# Mutating a minibinder against the ATP synthase epsilon chain

Target, ATP synthase epsilon chain (possibly a single domain): MTEKKMHLKVLLPTEVLVDEVVSKVIAEARNGAFCLLPRHIDFVAALVPGILVFTTEDKRENYLAVDEGTLVKCGQEVLISVLNGARSTDLEDLKAIVEENFRHLDEYERLTRTALARLEAGVIRRFMELEE

Starting design, an 84-residue minibinder: HKIRLLELKVNFYLIENLLHVVLKIKTSKGEEYIFVFLFYENGEIKIYVQHDGKARKIEKFGELKTDEEIIDFIADTVKKLAGL

Backbone model:
């Protein structure tokens, strides 16, 4: 009864972009935008590049530009993992970032991306071996 | 084995000591799965699986120390749950 909230974490490959208590999350999937409230059933969705909107405890709406990724809701936890993201109070700036495909945000993660790419390739190779 | 993997997309995310792995697959039976693995520093592993519009959570504990152990765990888990 007293817990009408969710805990939102938005993760980039190398940093946490958002870690806040929220009452609502609006995100974009391939088939359109959807809204998550605290009582929504558990849910996994693939996100497309777009604007994520979340409402914080002070009832303000906050905006985040996100690249493709995944959203998981489990109970009161909402975990969003995206390749790139940016936070701003100016919606027009965020729309421009999405339209430019996040080209200006990638530099600082290059070394970590190399290690992660090796792991990704390892998983792919393991499945190719199983198919033989 | 009658079921084959047709499409696989995998992404790894690492924030501090949380390894987050997303796999999206399509099988020869036309089934689509989304797997999310969360590997915590304390050995806790959370797995979320979405198939046929339904999601389920699986919790495990395992001290996976090498890249190969992590890769094998992911591949074996996906194979088991997707019927590969």

The site combines strands and a helix of the target. The strands present hydrophobic residues such as Leu11, Val44 and Val72 alongside polar Thr70 and Ser81. The helix contributes Leu119, Val123, Ile124, Arg126 and Phe127, and the loops add Pro13, Arg30 and Glu68.

All structures and binding effects described here are computed, and none has been measured. Each trial makes one mutation in the reference, the best design so far. The first reference is the starting design, which the model cannot place reliably on the target.

## Trial 1: Ala75Phe

Predicted binding is essentially unchanged by Ala75Phe. The mutation adds a large aromatic ring to the binder's helix, but the placement stays uncertain, so no contact can be assigned to either residue. The starting design remains the reference.

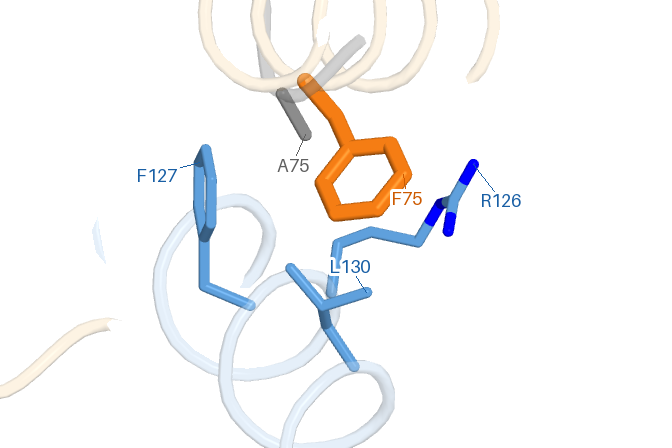
Ala75Phe with target Arg126, Phe127 and Leu130, showing the old side chain in gray, the new one in orange and target residues in blue. Throughout, dashed lines are the polar contacts of just the one model drawn; the text counts only contacts that most of the models share.

## Trial 2: Ile15Tyr

Ile15Tyr, in the binder's first strand, is computed to be unfavorable. Tyrosine is bulkier and more polar than isoleucine, but neither design docks convincingly, leaving no contacts to explain the decline. Ile15 stays.

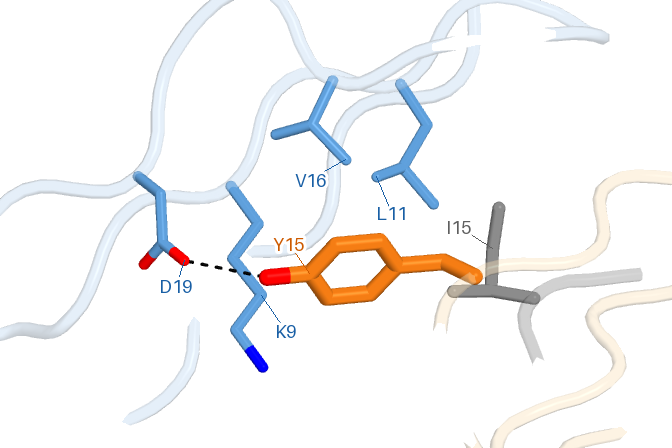
Ile15Tyr with target Lys9, Leu11, Val16 and Asp19, the old binder superposed on the new pose.

## Trial 3: Tyr13Pro

With Tyr13Pro, the design is about as likely to bind as before, by the model. Proline lacks a backbone NH and usually suits strands poorly. Since both poses are uncertain, the tie says little about what this position tolerates, and the mutation is dropped.

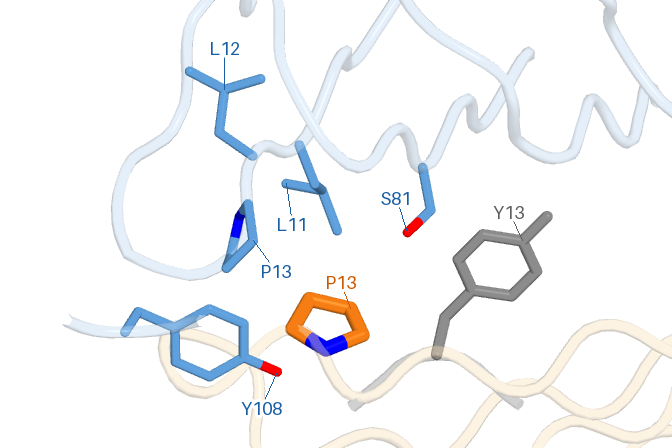
Tyr13Pro with target Leu11, Leu12, Pro13, Ser81 and Tyr108, the old binder superposed on the new pose.

## Trial 4: Asp67Tyr

Asp67Tyr is predicted to weaken binding. It exchanges a negative charge on the binder's helix for an aromatic ring. No dependable interface emerges to show why this hurts, and Asp67 is retained.

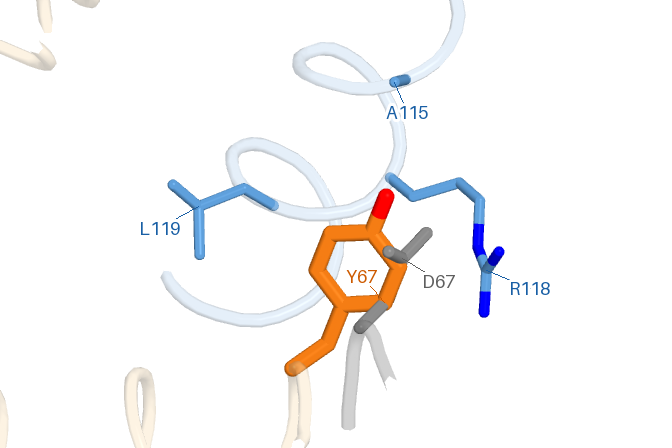
Asp67Tyr with target Ala115, Arg118 and Leu119.

## Trial 5: Tyr48Ala

Predicted binding is weaker after Tyr48Ala. Removing the ring from the binder's fourth strand could cost packing surface, though that is conjecture while both placements are unresolved. The reference is still the starting design.

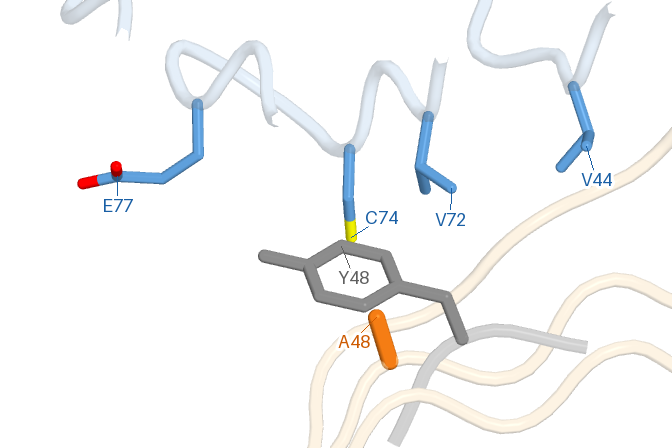
Tyr48Ala with target Val44, Val72, Cys74 and Glu77.

## Trial 6: Glu16Val

Glu16Val makes the design far more likely to bind, by the model, and a well-defined pose appears. Where Glu16 had no assignable contacts, Val16 in this binder loop rests against target Leu11 and Glu15. Its backbone hydrogen bonds to the backbone of target Leu12 and Pro13.

A plausible reading is that glutamate was a poor neighbor for hydrophobic Leu11 and acidic Glu15. Valine removes the charge and favors an extended backbone, which may help the two chains pair. The Glu16Val design becomes the reference.

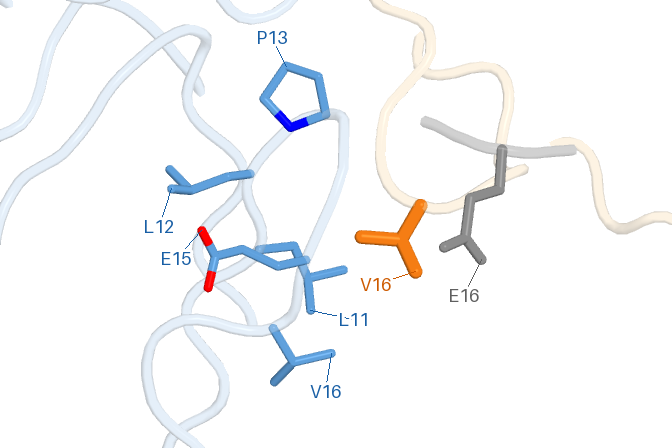
Glu16Val with target Leu11, Leu12, Pro13, Glu15 and Val16, the old binder superposed on the new pose.

## Trial 7: Leu38Phe

Leu38Phe is computed to be unfavorable. On the binder's third strand, leucine only grazes target Leu79, whereas phenylalanine sits against both Leu79 and Val72. The added hydrophobic contact does not account for a loss, although the rigid ring may fit awkwardly between the two proteins. Leu38 is kept.

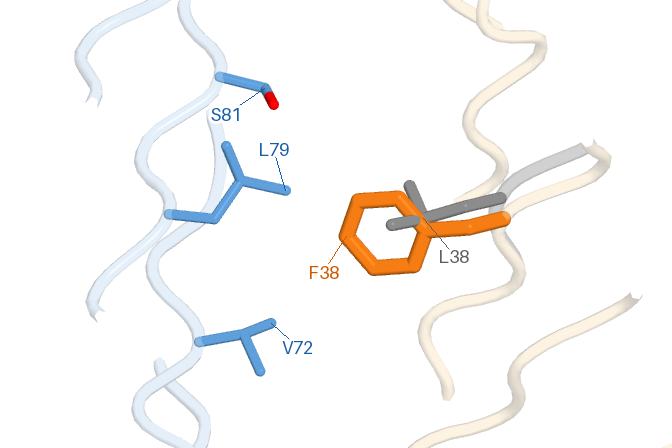
Leu38Phe with target Val72, Leu79 and Ser81.

## Trial 8: Leu84Gln

Leu84Gln is predicted to weaken binding sharply. Leu84, the binder's last residue, lies against target Phe127, and with glutamine the model can no longer settle on a placement. A polar amide is probably a poor partner for that ring, though the leucine may also support the binder's own fold. The reference keeps Leu84.

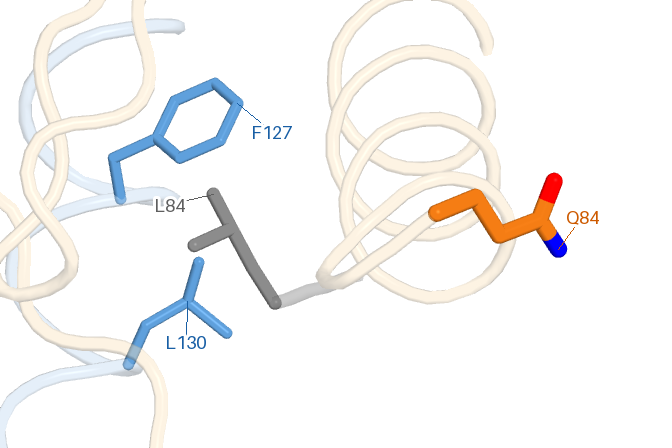
Leu84Gln with target Phe127 and Leu130, the variant superposed on the earlier design's pose.

## Trial 9: Tyr13Phe

Predicted binding is much weaker with Tyr13Phe. Tyrosine contacts target Leu83, while phenylalanine lies instead on Leu12, Pro13, Ser81 and Val82. Binder Ile15 gives up target Leu12, Pro13 and Ser81 for Glu15 and Val16, and binder Leu14 gains a backbone hydrogen bond with Pro13.

The ring thus takes over much of Ile15's place, suggesting that the strand has slipped along the target. The hydroxyl may discourage burial in that spot and so preserve the alignment. Tyr13 stays.

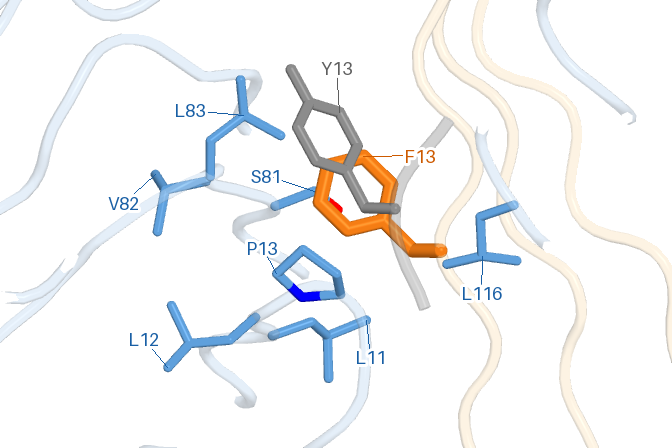
Tyr13Phe with target Leu11, Leu12, Pro13, Ser81, Val82, Leu83 and Leu116.

## Trial 10: Arg4His

Arg4His is computed to be neutral. In this binder loop, arginine makes only marginal contact with target Glu131, and histidine hydrogen bonds to it. Binder Gln50 also gains contact with target Phe43, and binder Ile71 with Arg126. These additions bring no clear benefit, and the reference is unchanged.

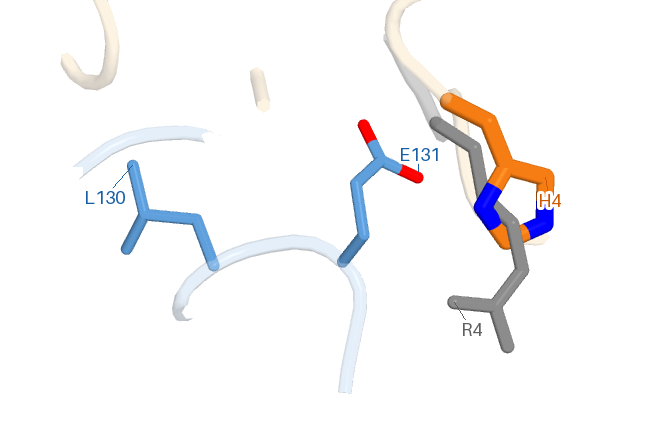
Arg4His with target Leu130 and Glu131.

## Trial 11: Leu8Tyr

Leu8Tyr leaves predicted binding about where it was. Both side chains reach from the first strand to target Ile124 and Phe127. With tyrosine, binder Leu23 gains contact with Phe127 while Ala75 and Leu84 lose it. Packing around the ring seems to be redistributed, so that particular Leu84 contact may be replaceable. Leu8 is retained.

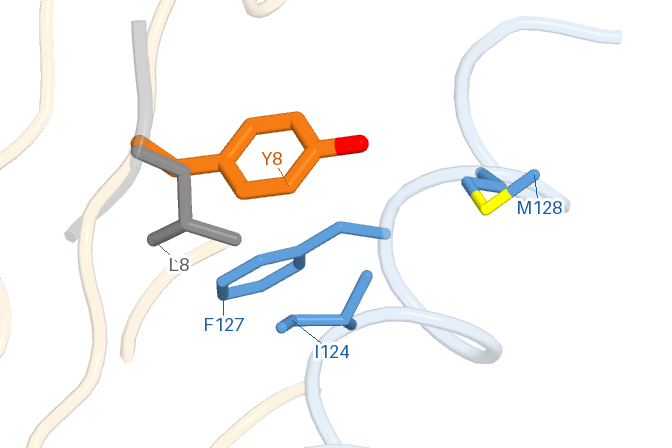
Leu8Tyr with target Ile124, Phe127 and Met128.

## Trial 12: Tyr48Trp

The Tyr48Trp variant is no more or less likely to bind, by the model. Either aromatic ring covers target Val72, and the salt bridge from binder Asp76 to target Arg126 disappears without evident cost. Together with the alanine result, obtained before there was a clear pose, this tentatively suggests that a large side chain helps here. Tyr48 stays.

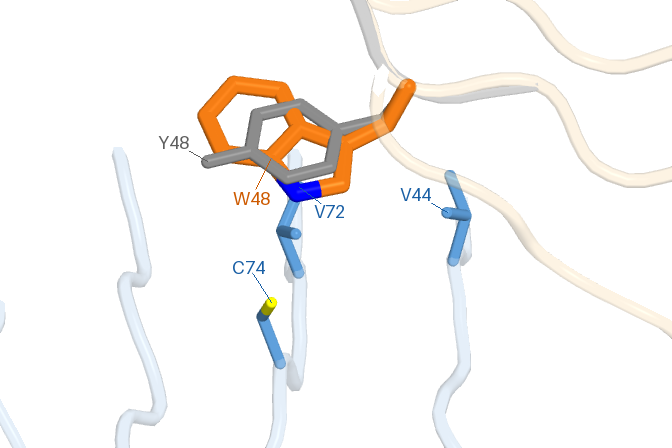
Tyr48Trp with target Val44, Val72 and Cys74.

## Trial 13: Ile15Gly

Ile15Gly is predicted to have little effect on binding. Isoleucine nestles among target Leu11, Leu12, Pro13 and Ser81, whereas glycine makes a backbone hydrogen bond with Pro13.

The pose also moves. Binder Ile3, Arg4 and Leu5 pick up target Phe127, Glu131 and Ile124, respectively. Binder Leu8 loses Phe127, and Phe12 loses its contact with Leu119 and its backbone hydrogen bond to Glu120. The new arrangement may compensate for the missing side chain, so the tie does not show that Ile15 is idle. The reference remains the Glu16Val design.

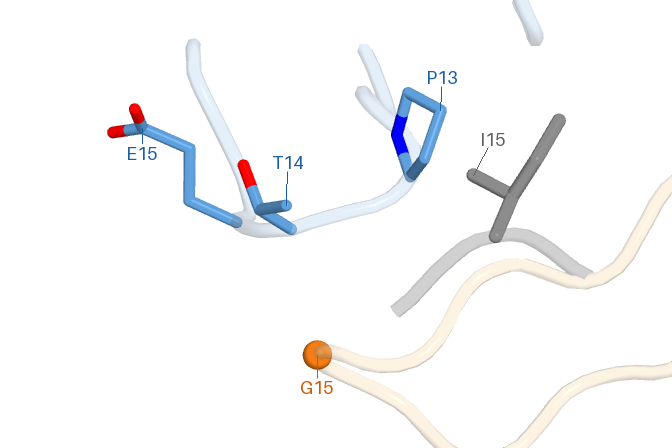
Ile15Gly with target Pro13, Thr14 and Glu15, the old binder superposed on the new pose.

## Trial 14: Lys24Glu

Lys24Glu is predicted to strengthen binding greatly. Lysine on the binder's second strand puts a positive charge close to target Arg30. Glutamate forms a salt bridge with that arginine and lies against both it and Ala46. Binder Lys9 also comes into contact with Arg30, and Tyr13 with target Glu68 and Gly69.

Turning repulsion into attraction probably lets this part of the sheet settle more closely. The design carrying Glu16Val and Lys24Glu becomes the reference.

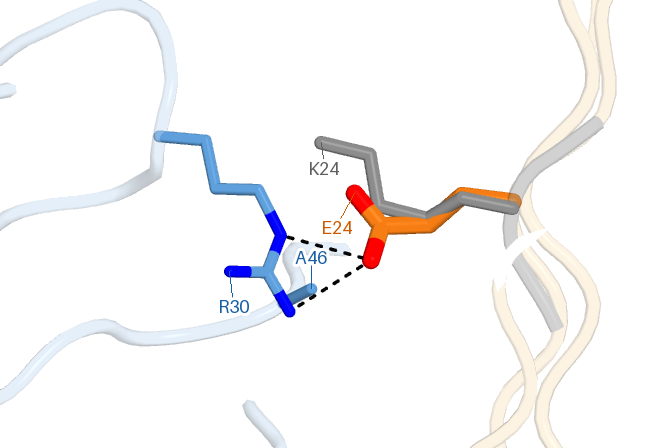
Lys24Glu with target Arg30 and Ala46.

## Trial 15: Ile15Tyr

On this reference, Ile15Tyr is computed to be strongly unfavorable. Tyrosine keeps isoleucine's contacts with target Leu11, Leu12, Pro13, Ser81 and Val82, and adds a hydrogen bond to the Val82 backbone. Binder Val16 gains target Thr14, Tyr48 gains Cys74, and His20 hydrogen bonds to Thr70.

However, the Lys9 and Tyr13 contacts that came with Lys24Glu are lost. The larger ring may disturb the seating of the sheet. A size limit would fit tyrosine's decline on both backgrounds and the tolerance of glycine. Ile15 is kept.

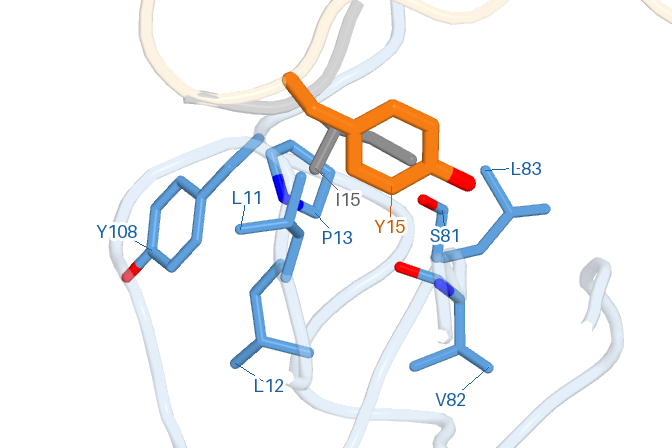
Ile15Tyr with target Leu11, Leu12, Pro13, Ser81, Val82, Leu83 and Tyr108.

## Trial 16: His20Glu

His20Glu makes the design much less likely to bind, by the model. Histidine on the second strand rests on target Ser81 and hydrogen bonds to it. Glutamate hydrogen bonds to Ser81 and Thr70 but gives up the packing. Binder Val16 and Lys57 gain target Thr14 and Cys74, respectively, while Lys9 loses Arg30, Val10 loses Ile124 and Tyr13 loses Glu68.

Partly burying a carboxylate with no positive partner may cost more than the extra hydrogen bond returns. His20 stays.

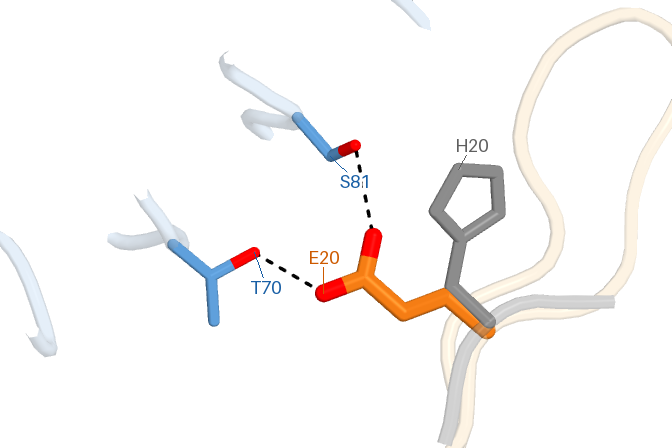
His20Glu with target Thr70 and Ser81.

## The final design

The best design overall carries Glu16Val and Lys24Glu. Its predicted binding is much stronger than that of the start, and its modelled interface is well defined.

Final sequence: HKIRLLELKVNFYLIVNLLHVVLEIKTSKGEEYIFVFLFYENGEIKIYVQHDGKARKIEKFGELKTDEEIIDFIADTVKKLAGL

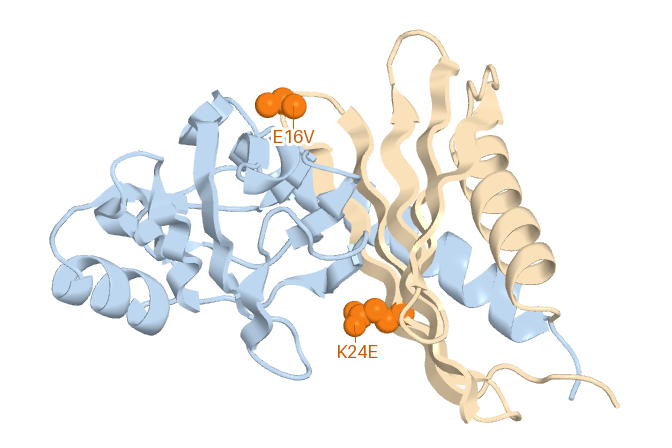
The whole final complex, with the target in pale blue, the binder in pale orange and side chains that differ from the start as orange spheres.

## What this target wants from a binder

On the target's strands and loops, the predictions favor a compact, uncharged residue at binder position 16, where valine sits by Leu11 and Glu15 and pairs its backbone with Leu12 and Pro13. They also favor an acid at position 24, facing Arg30. Between these, they support tyrosine at 13, a side chain of modest size such as isoleucine at 15, and histidine at 20 against Ser81. Either tyrosine or tryptophan serves at 48, over Val72.

The target's helix is met mainly by hydrophobic side chains. Binder Val10, Phe12, Ile71 and Ile74 gather around Val123, while Leu5, Leu8, Ala75, Val78 and Leu84 surround Phe127. Binder Asp72 and Asp76 pair with Arg126, though the Asp76 bridge appears dispensable. Much of this surface is untested, including the like-charge approaches of binder Lys9 to Arg30 and Lys79 to Arg126.

The predictions argue against glutamate at 16 or 20, lysine at 24, glutamine at 84, phenylalanine at 13 or 38, and tyrosine at 15. Alanine at 48 and tyrosine at 67 are also disfavored, on the weaker evidence of uncertain poses. An added contact is not enough on its own: the predictions favor matching the target's charges while preserving the fit across the rest of the interface.